The target is a DUF1735 domain-containing protein from Flavobacteriaceae.

Target sequence: MKKLLAFVLIGILFASCSSDDANEVDCSLFDPVFPELYIRLVDDTGANLIENGTVNPENITVEGNFESPGFWYIPPNEFANPDADIRKYDHTLSLSIPNESNFEYTIHLNSTTTIVLNVEAKFVELPCGVSYFVPTKLTYNNQNIISENAATDEFIFLAEIEL

The binder is a helical minibinder of 81 residues.

Starting sequence: SYRERILRQMDRVYDETVREAPDPALIDEFLRDNPGLRDDLRARIERKIDAGDPEVYANLYFDVFRFVRRRYRYWLQLKAQ

Structure prediction before any mutation:
């Protein structure tokens, strides 16, 4: 019983000893979890640069050494208590993850400020023709940036980048 | 009501997520290919409410964003095949 079937299928409720669950996956009901990559931008005091207005998310553009780089800006989760764990994603960028084991993002914060991120990812294959690459390492300015979720969730990489 | 407030906010966050997508033409194509997406989201949120989940409102913003992004990512992969 490994993670793929336990995390993505209703079949967990009915699994007793069957090895045929993977062969009987109803792809019309398949609702996979995909890896995510979030970037928080901070200054040397830890202040969020989008929150404090230093960086305007409407001015941010991204490029990559791969096809179709892109991002969503994540606004603050206004319905959560200020100390809720999900607030760690407030004012972050959710970067699209390509089908590449190594890729580079160039993030233009404005006309004069640019950051470059290098990401390593491992390939994972699921039923129903689904596959993805899970970020495992992120490098900025030749420094390895450890995900804030490294101990809790290997599929959601959250990197704090100090400018 | 509480239920009505949650579902109204769900719709608002859903619309914001779609509006903020990195590729407007592609997100529009995704929505045309997935006309039941909002109904699926509503059913998911209603199941949380019916189950008495105390965090449904607090997590709403992030849960809606992630639901839409997950389905869009899945659709992109299928489209590329």
């Amino acid at each position: 019983m490994k993670k793929l079937l336990a995390f993505v299928l209703i079949g967990i409720l009915f699994a007793s000893c069957s090895s045929d669950d993977a062969n009987e996956v109803d792809c019309s009901l398949f609702d996979p979890v995909f890896p995510e990559l979030y970037i928080r931008l901070v200054d040397d005091t830890g202040a969020n640069l989008i929150e404090n207005g230093t960086v305007n998310p409407e001015n941010i553009t991204v490029e990559g050494n791969f096809e179709s780089p892109g991002f969503w800006y994540i606004p603050p989760n206004e319905f959560a208590n200020p100390d809720a764990d999900i607030r760690k994603y407030d004012h972050t960028l959710s970067l699209s993850i390509p089908n590449e084991s190594n890729f580079e993002y160039t993030i233009h914060l404005n006309s004069t400020t640019t950051i470059v991120l290098n990401v390593e990812a491992k390939f994972v294959e699921l039923p129903c023709g689904v596959s993805y690459f899970v970020p495992t390492k992120l490098t900025y300015n030749n420094q390895n940036i450890i995900s804030e979720n490294a101990a809790t969730d290997e599929f959601i990489f959250l990197a704090e980048i100090e400018l | 009501s509480y239920r009505e407030r949650i579902l109204r906010q769900m719709d608002r966050v859903y619309d914001e997520t779609v509006r903020e997508a990195p590729d407007p033409a592609l997100i529009d194509e995704f929505l045309r290919d997935n006309p039941g997406l909002r109904d699926d989201l509503r059913a998911r949120i209603e199941r949380k409410i019916d189950a008495g989940d105390p965090e449904v409102y607090a997590n709403l913003y992030f849960d809606v964003f992630r639901f839409v992004r997950r389905r869009y990512r899945y659709w992109l992969q299928l489209k590329a095949q």

The site spans strands, loops and short helical stretches of the target. E36, Y38, W72, I74 and S94 lie on strands, I86 and Y89 are helical, and loops supply F30 to P35 and P75 to A80. The binder faces this surface mainly with helix 4, along with helix 1 and the loop after it.

Every structure and outcome here is a computed view of the interface, with no lab measurement behind it. Each variant is made from the best design so far, called the parent, and compared with it.

## Variant 1: Q9I/P22N

Here is the call for Q9I/P22N: predicted binding is down. Position 9, in helix 1, rests on target F79 with either side chain. In the following loop, proline lies against target G70 and W72, while asparagine instead hydrogen-bonds to the backbone of target F71. Binder T17 also loses its backbone hydrogen bond to W72. The rigid proline may hold this region in place, though the pair leaves the cause open.

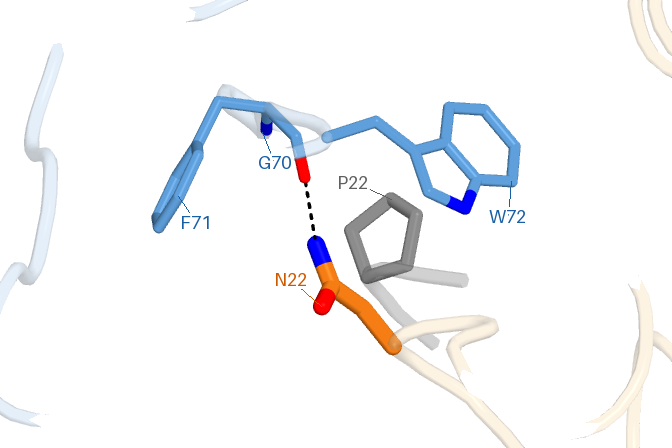
P22N near target G70, F71 and W72, with the old side chain gray, the new one orange and target residues blue. Only one of the repeated predictions is pictured each time, with dashes for its possible hydrogen bonds; the text follows the consensus of the predictions, so the two can differ.

## Variant 2: E20Y/N59V

All told, the E20Y/N59V variant is predicted to bind the target no differently. Like the glutamate before it, tyrosine at the end of helix 1 only grazes target W72. Valine in helix 4 makes a closer, nonpolar contact with target I86, and a salt bridge to target D31 passes from binder R44 to R70. The parent stays.

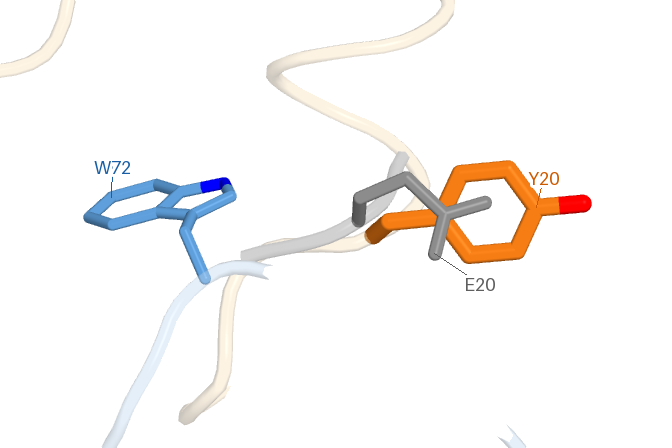
E20Y beside target W72.

## Variant 3: E20G

If the binder takes on E20G, its engagement with the target is expected to be enhanced. Both glutamate and glycine sit at the fringe of target F71 and W72, so the contacts do not explain the gain. Glycine may ease the turn from helix 1 into the loop. This variant becomes the parent.

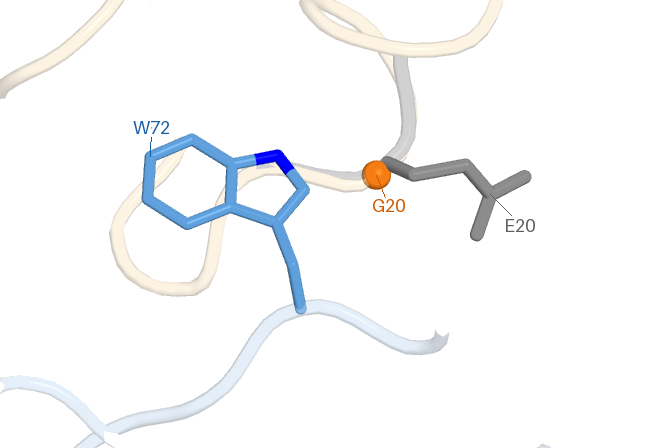
E20G beside target W72.

## Variant 4: Y61R/F65H

Against the target, Y61R/F65H is predicted to perform better than the parent. Both positions are in helix 4. Y61 lies along target P75, N77 and F79, whereas arginine keeps F79, hydrogen-bonds to the P76 backbone and pairs its positive charge with E78.

Histidine at 65 stays on target W72, trading the phenylalanine's contact with I74 for a hydrogen bond to the backbone of target Y73. The new polar links may help, but neither replacement can be credited alone. Both carry forward.

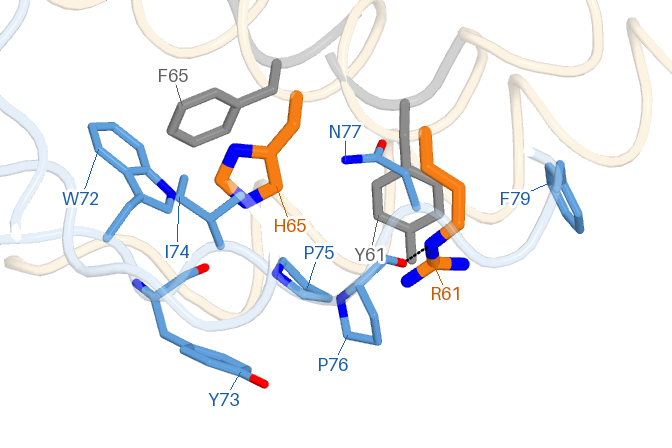
Y61R/F65H with target W72 to N77 and F79.

## Variant 5: I27M/R69K

The call for I27M/R69K is that modelled binding is flat. Methionine reaches from helix 2 to target W72, which isoleucine only skims. In helix 4, lysine covers less surface than R69 but retains the salt bridge to target E36 and hydrogen bonds to target Y38 and S94. Another long, positive side chain appears to serve here. Neither replacement is kept.

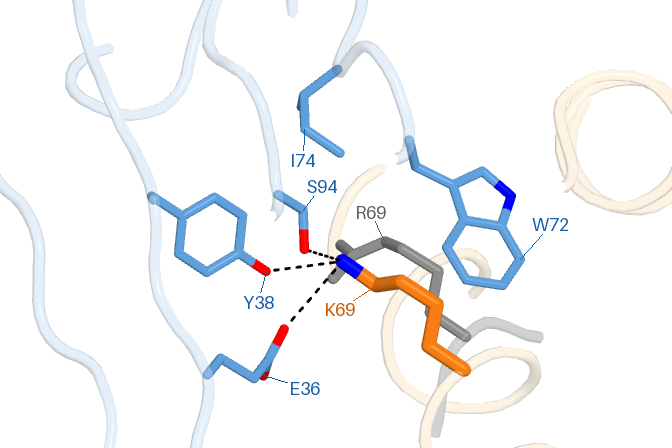
R69K among target E36, Y38, W72, I74 and S94.

## Variant 6: R61Y/R66H

Overall, the R61Y/R66H variant is predicted to bind more weakly. Two salt bridges from helix 4 give way to hydrogen bonds, one between position 61 and target E78, the other between position 66 and target E36. Tyrosine is neutral and histidine mostly so, and lost attraction to these acidic residues is a plausible cause. Binder R69 also loses its hydrogen bond to target S94.

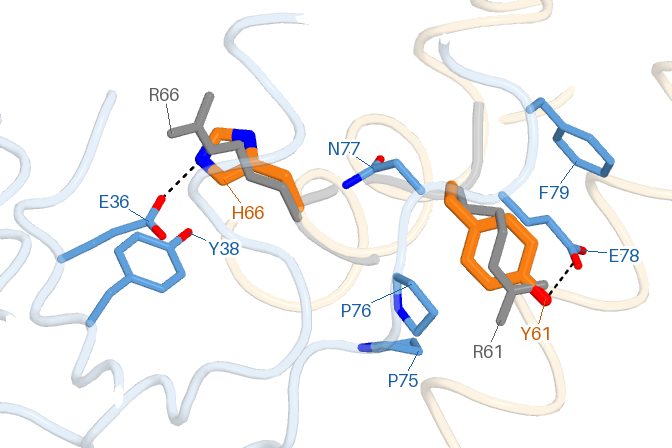
R61Y/R66H with target E36, Y38 and P75 to F79.

## Variant 7: P22H/R69N

With P22H/R69N, the binder's engagement is expected to be impaired. Histidine in the loop keeps target G70 but lets go of F71 and W72. Asparagine is much shorter than R69 and uncharged, and it gives up the salt bridge to target E36 and the hydrogen bonds to Y38 and S94. Either loss could matter. As in variant 1, removing the proline comes with a poorer prediction, again alongside another replacement.

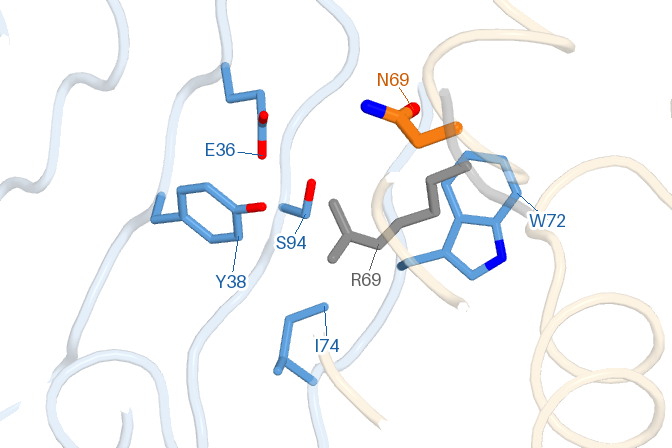
R69N among target E36, Y38, W72, I74 and S94.

## Variant 8: T17V

T17V is predicted to perform on par with the parent. Valine has nearly the shape of threonine, and this helix 1 position still sits against target W72. Its hydrogen bond to W72 comes from the backbone and survives, which suggests that the threonine hydroxyl is dispensable. The parent keeps T17.

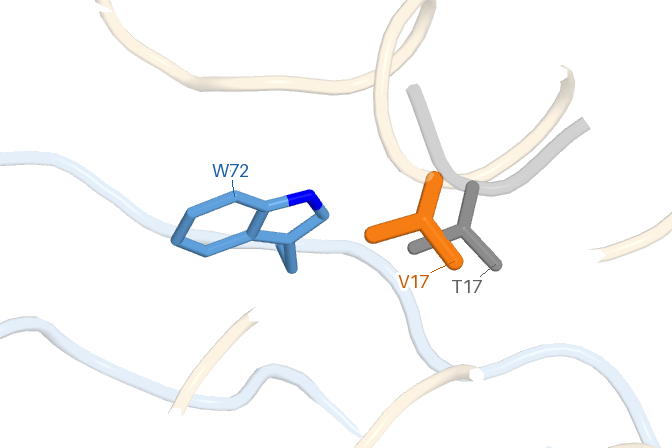
T17V beside target W72.

## Variant 9: F62M/H65F

Here is the call for F62M/H65F: predicted binding is up. Methionine at 62 holds on to target Y38, I86 and Y89, while dropping I74 and a backbone hydrogen bond to N77. The restored F65 gives up histidine's bond to target Y73 and spreads across target Y38, W72, I74 and S94.

That is a broader footprint than F65 has beside F62 in the earlier parent. A flexible methionine may let the ring settle more fully, although no variant tests F62M alone. This is the new parent.

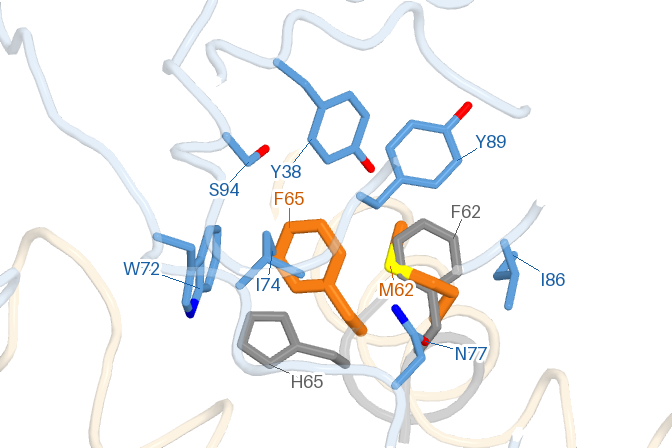
F62M/H65F with target Y38, W72, I74, N77, I86, Y89 and S94.

## Variant 10: T17S/R69K

All told, T17S/R69K is computed to bind much as the parent does. The smaller serine loses its packing against target W72 but keeps the backbone hydrogen bond. Lysine remains on W72, leaving target P35 and E36 for hydrogen bonds to S94 and the L95 backbone. Position 69 again seems to accept lysine, even with different partners. The parent is unchanged.

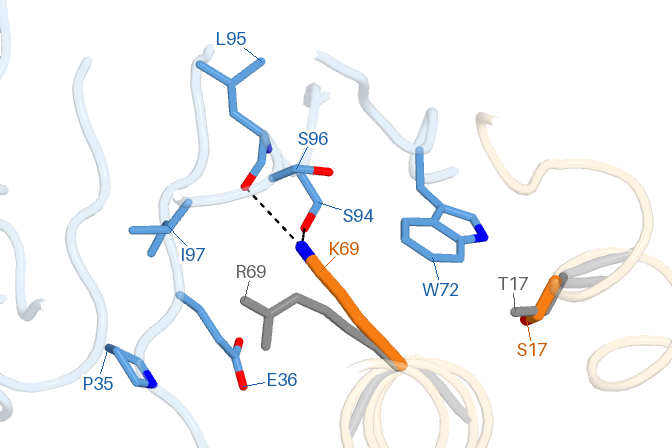
T17S/R69K with target P35, E36, W72 and S94 to I97.

## Variant 11: R70Q/Q81I

If the binder takes on R70Q/Q81I, its engagement is expected to be preserved. R70 in helix 4 lies over target P32 and V33. Glutamine shifts to V33 and F34, and its amide hydrogen-bonds to the F34 backbone. At the binder's tip, Q81 only brushes target G129, and isoleucine finds no lasting partner. Neither original side chain looks essential, but both stay.

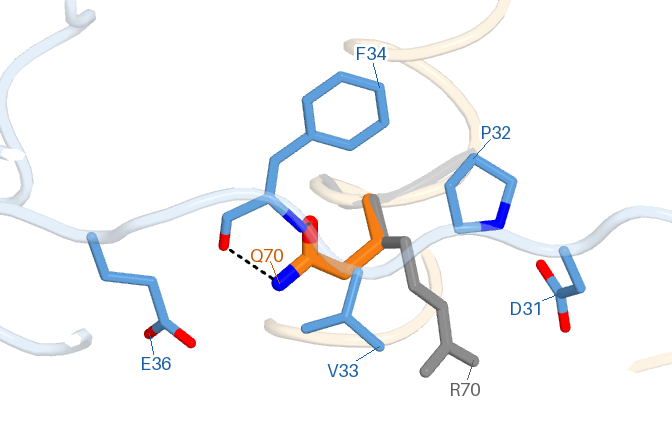
R70Q along target D31 to F34 and E36.

## Variant 12: Y72M

Against the target, Y72M is predicted to match the parent. The binder's tyrosine, in helix 4, leans on target W72, while methionine scarcely reaches it. Several other binder residues surround that tryptophan, which may be why this ring can be spared. Y72 is retained.

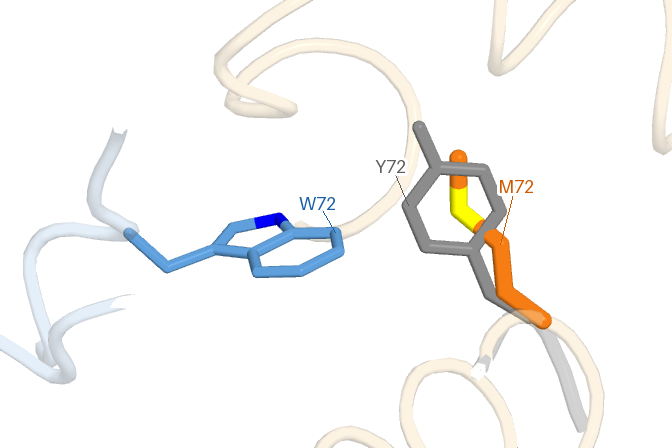
Binder replacement Y72M beside target W72.

## Variant 13: I27V/Y57F

For I27V/Y57F, the call is no change in predicted binding. Shortening I27 in helix 2 removes only a marginal contact with target W72. Phenylalanine at 57, early in helix 4, meets target F79 as tyrosine does, so the hydroxyl seems to add little. The parent stands.

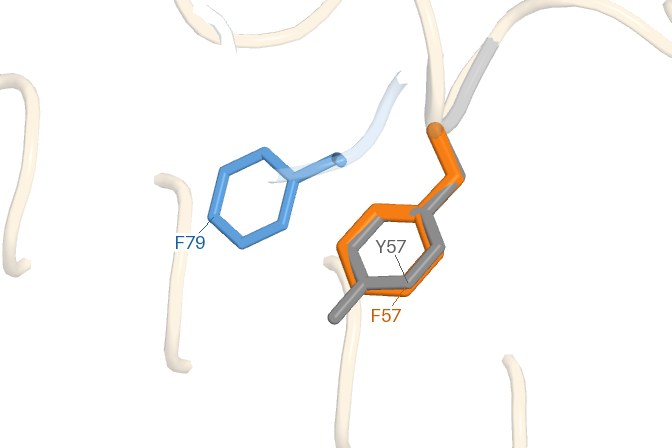
Y57F beside target F79.

## Variant 14: Y57E/A58E

Taken together, Y57E/A58E is predicted to bind no differently. The two glutamates keep the existing contacts, position 57 with target F79 and position 58 with target A80, and E58 adds a backbone hydrogen bond to target N77. Binder V13 and R61 also close in on F79, perhaps making up for the missing ring. Neither glutamate carries forward.

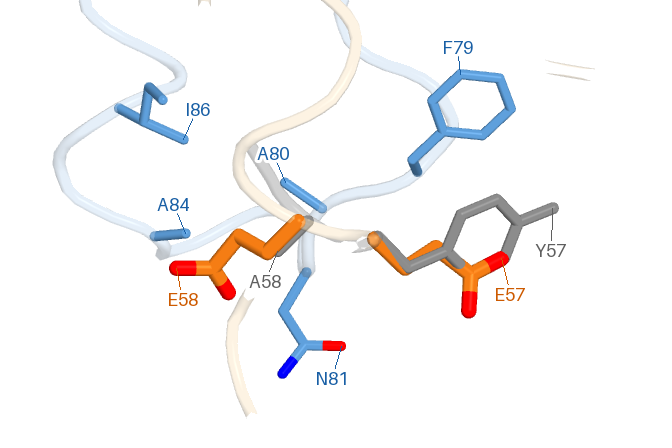
Y57E/A58E with target F79, A80, N81, A84 and I86.

## Variant 15: Q9Y/T17I

With Q9Y/T17I, engagement is expected to hold steady. Both helix 1 side chains grow but keep their partners, target F79 for position 9 and target W72 for position 17, with the backbone hydrogen bond intact. Elsewhere, binder L60 leaves F79 and binder N59 meets target I86. The added bulk brings no evident benefit, and the parent stays.

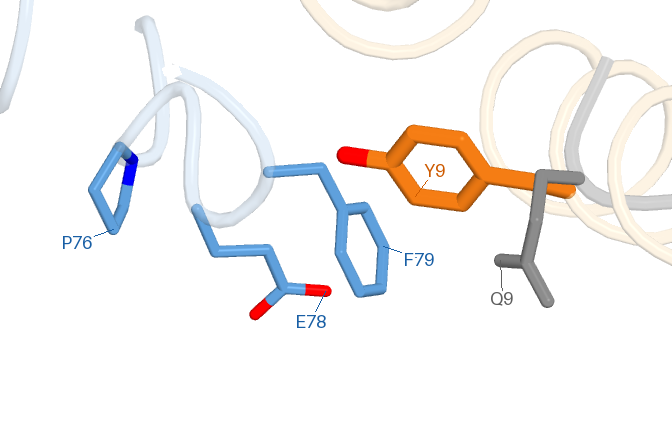
Q9Y near target P76, E78 and F79.

## Variant 16: R61V

The R61V variant is predicted to perform on par with the parent. Valine cannot make arginine's salt bridge to target E78 or its hydrogen bond to the P76 backbone, and rests on target N77 and F79. Nonpolar contact may compensate. R61 stays, but its charge appears optional in this parent, which hints that R66H is the costlier half of variant 6.

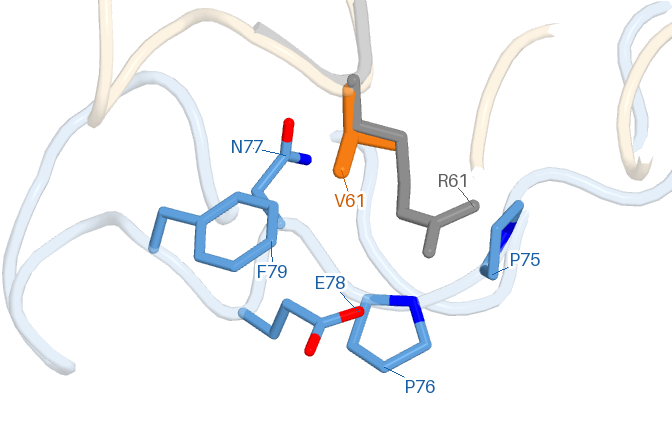
R61V against target P75 to F79.

## Variant 17: Q9D/L60Q

Here is the call for Q9D/L60Q: computed binding is flat. Aspartate in helix 1 and glutamine in helix 4 both remain against target F79, and binder V13 joins them. The surroundings of this ring seem to tolerate polar side chains, possibly because they are partly open to water. The parent is retained.

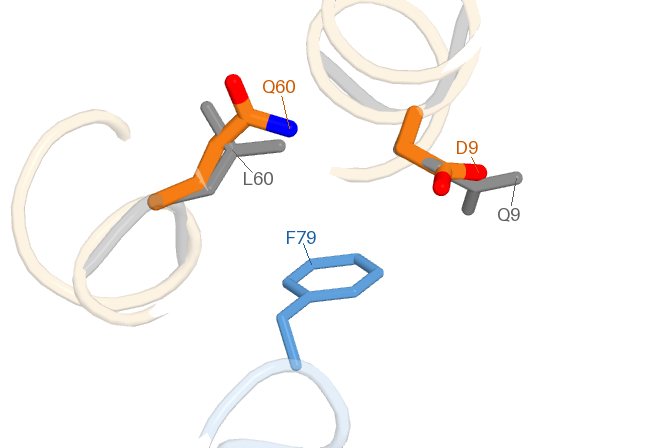
Q9D/L60Q around target F79.

## Variant 18: R61H/R66I

All told, the R61H/R66I variant is predicted to bind the target more weakly. Histidine touches target N77, E78 and F79 without arginine's salt bridge or hydrogen bond. Isoleucine at 66 loses the salt bridge to target E36 and hardly reaches the surface. Binder R69 forms its own bridge to E36, apparently without making up the difference. Since position 61 tolerates valine, the loss of R66 is the likelier cause, though it is never tested alone.

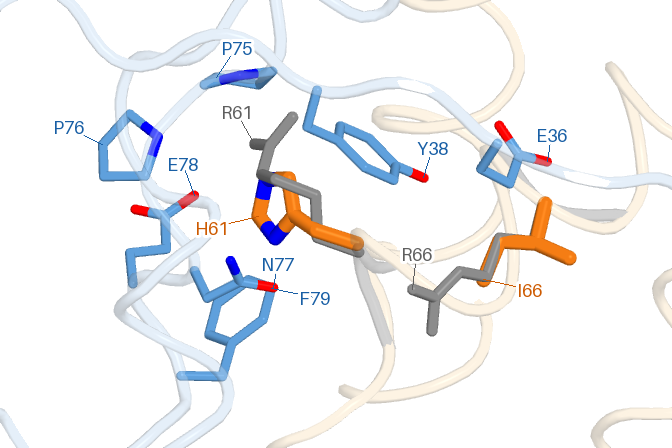
R61H/R66I with target E36, Y38 and P75 to F79.

## What this target wants

The best design is variant 9, which differs from the start by E20G/Y61R/F62M. Its predicted binding is far better than that of the starting design, and its interface is modelled with confidence.

Final sequence: SYRERILRQMDRVYDETVRGAPDPALIDEFLRDNPGLRDDLRARIERKIDAGDPEVYANLRMDVFRFVRRRYRYWLQLKAQ

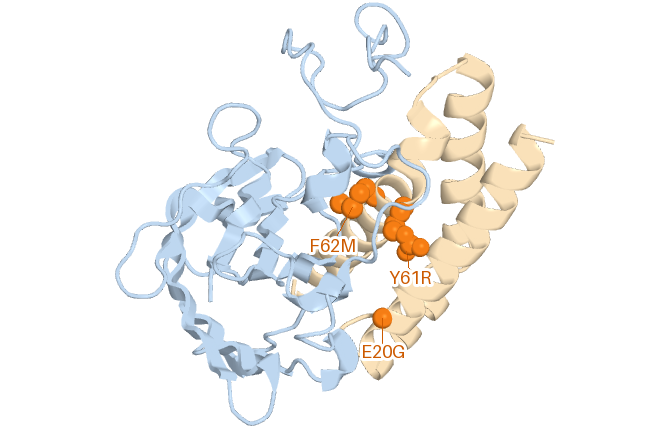
The whole final complex, with the target pale blue, the binder pale orange and the side chains that differ from the start as orange spheres.

The predictions favor a binder whose helix 4 lays nonpolar side chains across target Y38, W72, I74, I86 and Y89, with methionine at 62 and phenylalanine at 65 the best pairing tried. Beside them, they favor arginine at 66 opposite target E36 and a long, positive arginine or lysine at 69. Position 61 can meet the target's P75 to F79 loop with arginine or valine. Farther along, binder R71 pairs with target D31, while binder R73, Y74 and Q77 cover the region around target F34 and V130, although no variant probes these four.

On the other side of target W72, the predictions favor glycine at binder position 20 and proline at 22. Position 17 keeps its backbone hydrogen bond with threonine, serine, valine or isoleucine. Binder positions 57, 58 and 60, around target F79 and A80, accept polar replacements without an evident gain or cost.

The replacements to avoid appear to be those that remove P22 or R66, or put a short, neutral residue at 69. Each warning rests on paired replacements, but every variant with weaker predicted binding includes at least one of them.